# A nanobody against a MADS-box protein

The starting design was a nanobody that laid its CDR3 loop along a strand of the target, a MADS-box domain-containing protein, while CDR2 and part of its framework rested on a neighbouring helix.

Target: KPGKKTRGRVRIKMEFIKDKVRRYTTFSKRKTGIMKKAYELAKLTGTQLMLLVASETGHVYTFATKKLKPMIESAEAKALIEACIS

Starting binder: QVQLVESGGGLVQAGGSLRLSCAVSGRTFSISSLGWFRQAPGKEREFVATIEVVTDKPLYADSVKGRFTISRDTAKNMVFLQMNSLKIEDTALYYCAVNNSRYDPGTGILSWKYYWGQGTQVTVSS

Backbone model:
Amino acid sequence: KPGKKTRGRVRIKMEFIKDKVRRYTTFSKRKTGIMKKAYELAKLTGTQLMLLVASETGHVYTFATKKLKPMIESAEAKALIEACIS
Amino acid sequence: QVQLVESGGGLVQAGGSLRLSCAVSGRTFSISSLGWFRQAPGKEREFVATIEVVTDKPLYADSVKGRFTISRDTAKNMVFLQMNSLKIEDTALYYCAVNNSRYDPGTGILSWKYYWGQGTQVTVSS
């Protein structure tokens, strides 16, 4: 069945993507999707949540609801997180 | 590309002092904080001290409060760590670090990246 994509008919297996360009593109897409889902969950249900995604290039992306923002905002929190993931 | 060059490490007796320096070059825009981390053999890298660019407020790990002082020369993009009353447990490779942090109000995403120097060895002997 033809889908929305024509870049090949291959369904993505849940395994590490060896091609760097594909891996980075997939990371960007999936990161955006999970961040959007986190926002939707928080907005629709009032759920408190925190999401942290550290890329292989060293960039860290976070989303946190209001009561949990202190866990990721302060200089001390960022320094602790970075020490753990480095 | 940002470059961080540390200096000032060495061998010192317990109770002694050292002053570490770090020159930051190759950046053309916002650094959010500058600071120092350390890593002893067999241990995880740990936070030592940082200073926020906007507020100029220092922050110290509990293990170094009162003994270490962080400072900076804004005009020259340098950061310093004065280490007094050194203890054997301060022995570590000390890294200079800078952090670029950005908040996107459209998405609510806070993101950052740390950049690291090569480290300068501090060895405290009894």

Residues are numbered sequentially along each chain, not by an antibody scheme. Binder L110 and W112 made backbone hydrogen bonds with strand residues T62 and V60, and binder F37, F47, E52, L59 and Y114 covered the target helix between A75 and E82. Every structure and binding verdict here is a prediction from a modelled interface, not a measurement. Each candidate was made from, and compared with, the baseline, the best design up to that point.

## The rim and the helix lysine

The first candidate, Y103I, replaced a CDR3 tyrosine that only grazed target K69. It was classified as affinity-reducing in the prediction. The isoleucine made no stable contact, and losing so faint an interaction does not readily explain the drop.

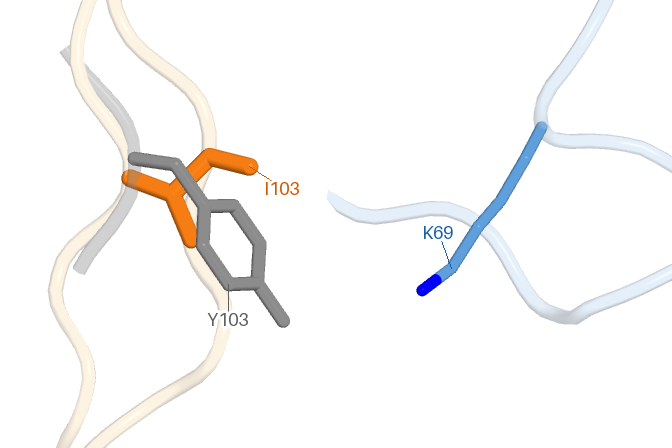
Y103I near target K69, with the old side chain gray, the new one orange and target residues blue. Here and below, any dashes link polar atoms that lie close in one sampled model; the discussion ignores those that don't recur across predictions.

S33D changed a CDR1 serine that had no lasting contact with the target. This variant gained predicted affinity and became the baseline. The aspartate lay against target A75 and formed a salt bridge with K78, which binder N99 now also touched. Giving that lysine a negatively charged partner probably accounted for the gain.

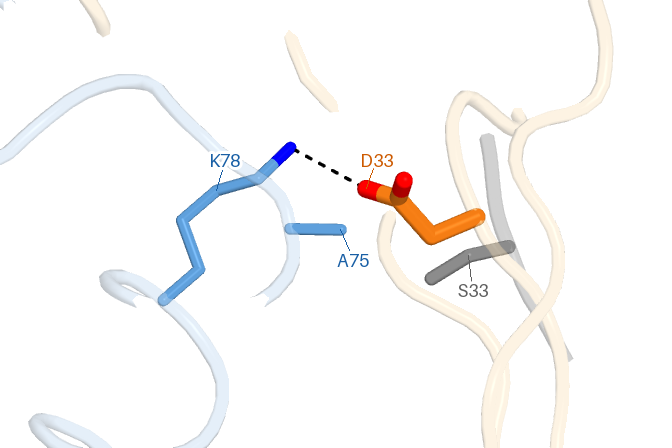
S33D with target A75 and K78.

Y103F removed the hydroxyl from the tyrosine near target K69. The binder with Y103F matched the baseline in the prediction and was not kept. Phenylalanine made no stable contact either. Taken with Y103I, this suggests the ring mattered more than the hydroxyl, perhaps in shaping the loop.

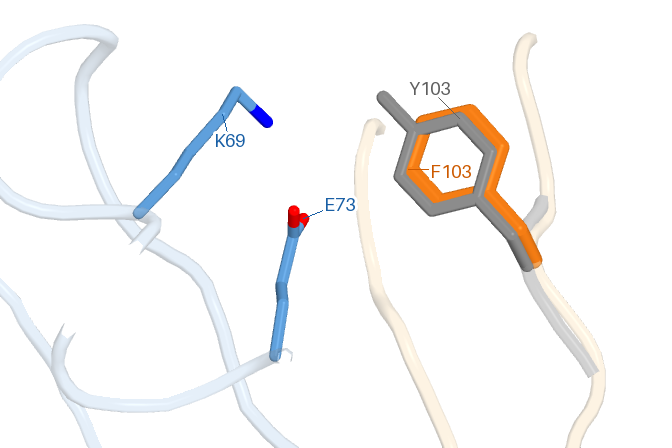
Y103F with target K69 and E73.

## Along the strand

G108S and S111D came together. Binder G108 had brushed target T62 and F63, and S111 had leaned on Y61. The pair pushed predicted binding neither up nor down, so the baseline stayed. S108 settled against F63, while D111 kept Y61 and hydrogen-bonded to H59. Exposed polar contacts may only repay the cost of displacing water.

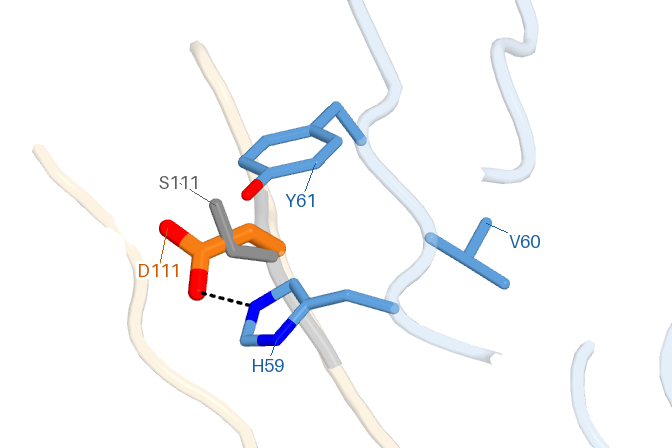
S111D with target H59, V60 and Y61.

The next candidate combined L110K and Y114W. The leucine had bonded to target T62 through its backbone and touched E73; the tyrosine had covered K78, A79 and E82 and bonded to the A79 backbone. After these changes, predicted affinity was lower. K110 kept only part of the T62 bonding and brought positive charge near K78, a plausible repulsion. W114 bonded to the K78 backbone instead, and the D33–A75 and N99–K78 contacts disappeared.

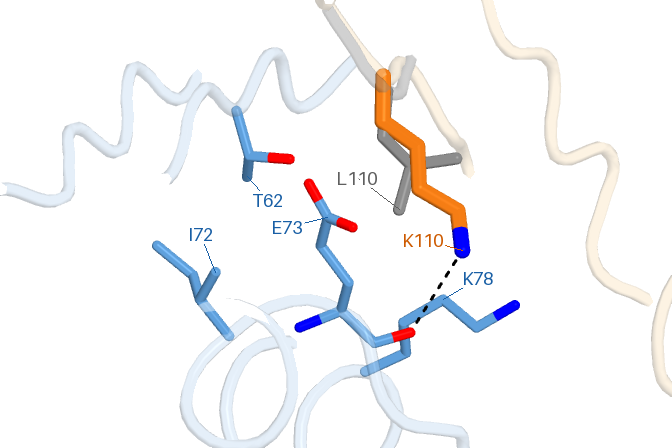
L110K with target T62, I72, E73 and K78.

## Around target A75 and K78

D33V and E52R replaced the binder's salt-bridging aspartate and a glutamate resting on target A75. The predicted classification was strongly affinity-reducing. The complex could not be modelled reliably, so no new contacts could be read. Removing both acids and adding an arginine probably suited the surroundings of K78 poorly.

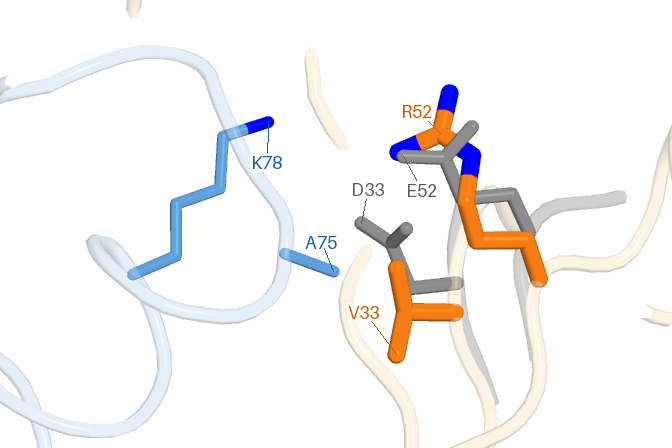
D33V and E52R with target A75 and K78.

D33Q and E52F swapped the same acids, both against target A75, for neutral residues. This variant lost a great deal of predicted affinity. Q33 and F52 only skimmed the helix, and K78 lost its salt bridge and its contacts with binder S32 and N99. Contacts gained elsewhere did not compensate. Lost charge pairing is a likely cause, though neither change was isolated.

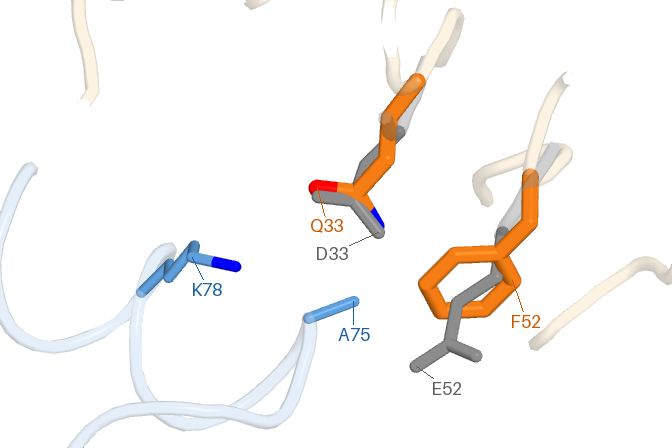
D33Q and E52F with target A75 and K78.

## Where strand meets helix

W112L shrank a tryptophan that paired with the target V60 backbone and lay against V60, K78, I81 and E82. The binder with W112L was predicted to underperform the baseline by a wide margin, and no dependable binding arrangement emerged. Leucine is hydrophobic too, but was probably too small to span strand and helix as the indole had.

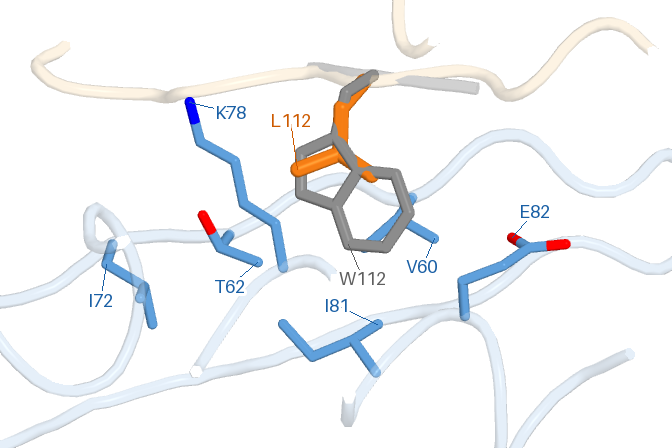
W112L with target V60, T62, I72, K78, I81 and E82.

L59F was paired with Y114W. Binder L59 had touched target E76, and Y114 had covered K78, A79 and E82. Together they pushed predicted binding upward, giving a new baseline. F59 reached A75 as well as E76, W114 kept the coverage while bonding to the K78 backbone, and binder F37 gained E82. Broader rings may have covered the helix better, but the credit cannot be divided.

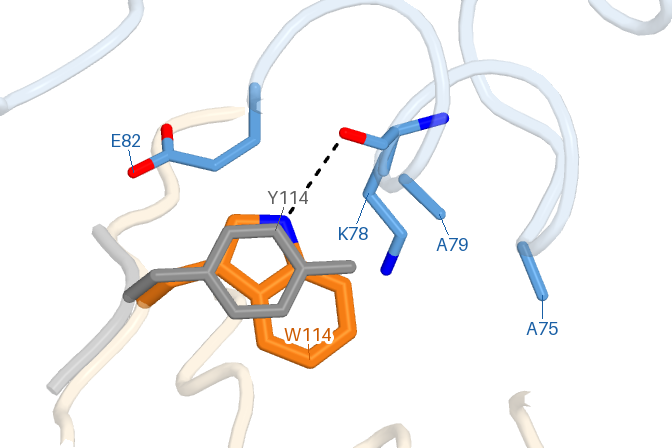
Y114W with target A75, K78, A79 and E82.

Y115S cut back a binder tyrosine that lightly brushed target H59. Afterwards, predicted affinity was about the same, and the baseline stood. The serine had no persistent contact, suggesting that this ring had contributed little.

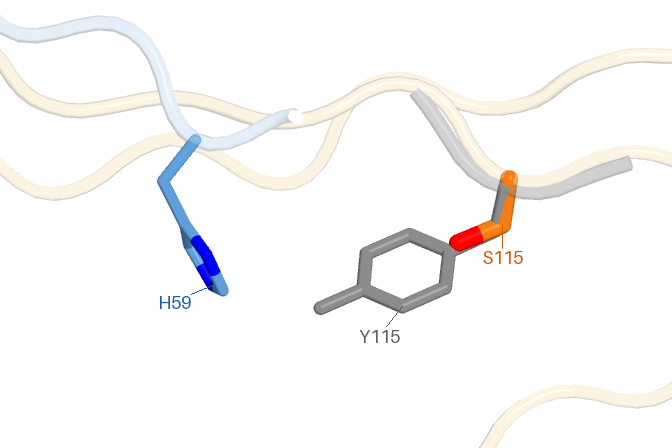
Y115S near target H59.

## The flanks of CDR3

G108E came with the reversion W114Y. The glycine had grazed target T62, F63 and K69, and the tryptophan had covered K78, A79 and E82. The pair was classified as affinity-enhancing in the prediction and became the baseline. E108 reached another target helix, touching Y39 and forming a salt bridge with K43, and also lay against F63. Y114 recovered its bond to the A79 backbone, while binder F37, T50 and W112 added helix contacts. The new charge pair, which serine at 108 could not supply, is an attractive explanation, though the reversion may have helped.

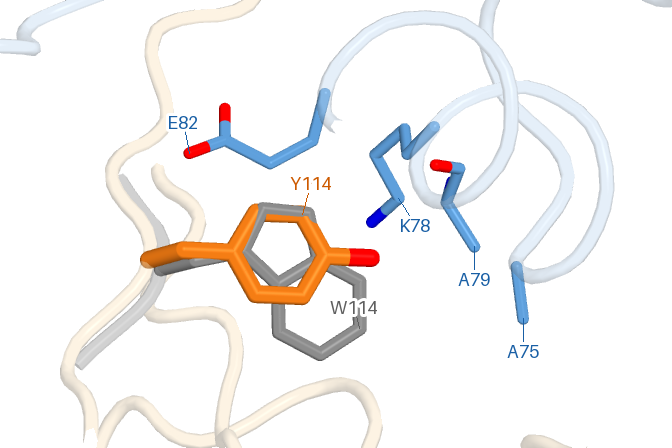
W114Y with target A75, K78, A79 and E82.

L110W and Y114I altered the leucine beside target T62 and E73 and the tyrosine over K78, A79 and E82. This variant lost predicted affinity heavily. W110 hydrogen-bonded to E73 but, like K110, gave up some bonding to T62. I114 retained only E82, and binder S32 and D33 lost their bonds to K78. Extra bulk at 110, the missing ring at 114, or both may have unsettled the helix contacts.

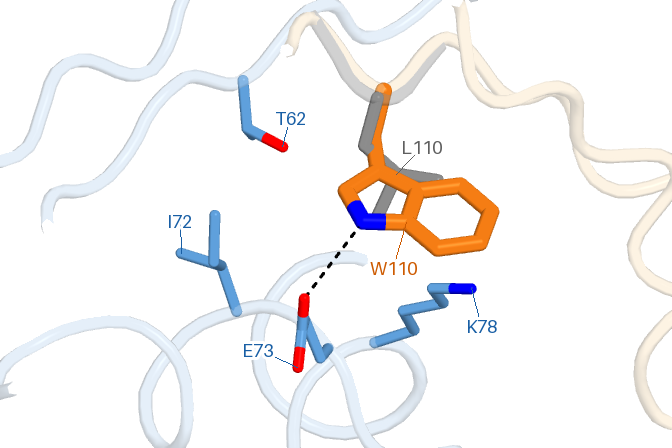
L110W with target T62, I72, E73 and K78.

F59W enlarged the ring on target A75 and E76, while G106N replaced a binder glycine with no regular contact. This binder was predicted to match the baseline and was set aside. W59 kept only E76, and N106 just reached Y39, so the added bulk apparently bought little useful contact.

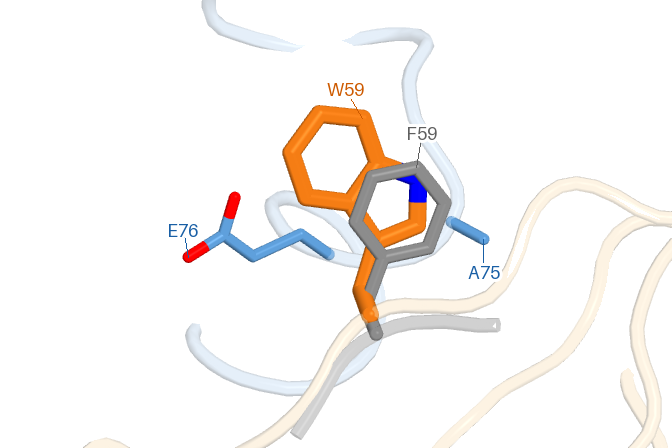
F59W with target A75 and E76.

## The patch at target M35 and Y61

I109L rearranged the branching of a binder side chain seated on target M35 and Y61. It pushed predicted binding downward. Leucine kept M35 but traded Y61 for F63. Since the two residues are isomers, shape probably mattered here beyond hydrophobicity alone.

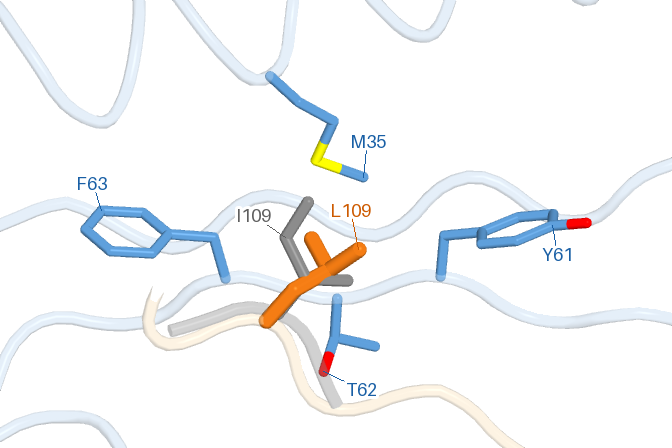
I109L with target M35, Y61, T62 and F63.

N99W and W112E changed the asparagine against target K78 and the tryptophan bridging V60 and the helix. After these changes, predicted affinity was far lower, and the binder could not be placed with confidence. As with W112L, losing the indole may have been enough, although W99 could also have crowded K78.

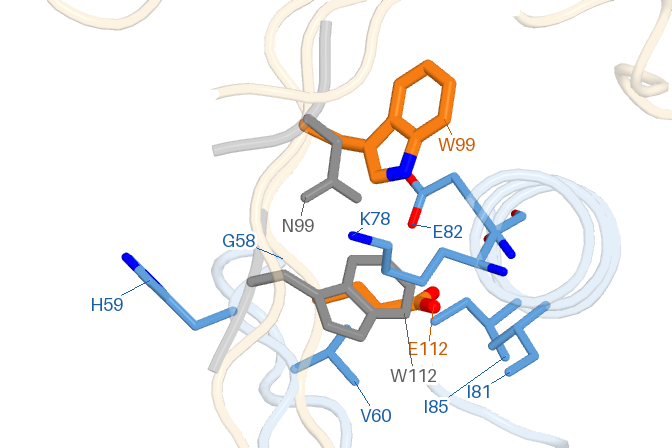
W112E and N99W laid onto the earlier design's pose, with target V60, K78, I81 and E82 among the residues drawn.

E52L and I109S replaced the glutamate that touched target A75 and bonded to its backbone, and the isoleucine on M35 and Y61. The predicted classification was affinity-reducing. L52 still touched A75 without the bond, and S109 only skimmed M35 and T62. Binder F37, F47 and T50 each lost helix contact. New hydrogen bonds from N99 and E108 apparently could not offset these losses.

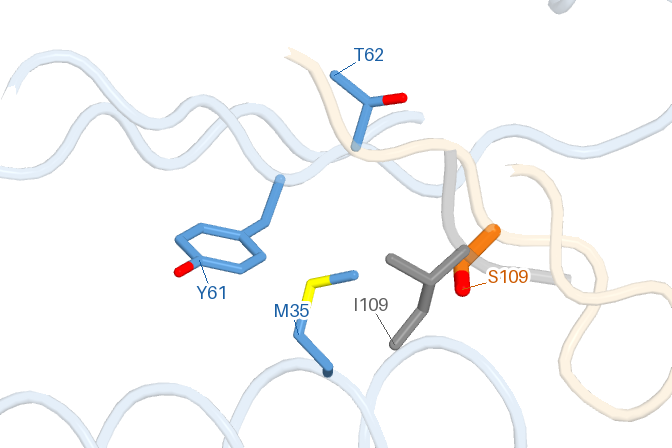
I109S with target M35, Y61 and T62.

## What this target wants

The best design carried S33D, L59F and G108E, with Y114 restored. It was predicted to bind far better than the start, through a confidently modelled interface.

Final binder: QVQLVESGGGLVQAGGSLRLSCAVSGRTFSISDLGWFRQAPGKEREFVATIEVVTDKPFYADSVKGRFTISRDTAKNMVFLQMNSLKIEDTALYYCAVNNSRYDPGTEILSWKYYWGQGTQVTVSS

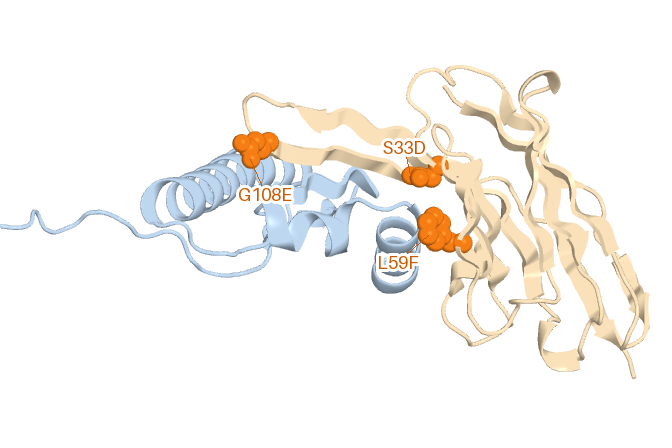
The final complex, with the target pale blue, the binder pale orange and side chains that differ from the start as orange spheres.

The predictions favor a CDR3 backbone paired with target V60 and T62, with tryptophan at binder 112 bridging strand and helix, isoleucine at 109 on M35 and Y61, and leucine at 110. They favor aspartate at binder 33 facing target K78. With less certainty, because these positions changed only in pairs, they favor glutamate at 108 facing K43, glutamate kept at 52, and aromatic rings at 59 and 114 over the helix. Binder 103 seems to need its ring, whereas 106, 111 and 115 tolerated the polar replacements tried.

The predictions argue against shrinking W112, reshaping I109, stripping the acids at 33 and 52, or putting positive charge or extra bulk at 110 beside target K78.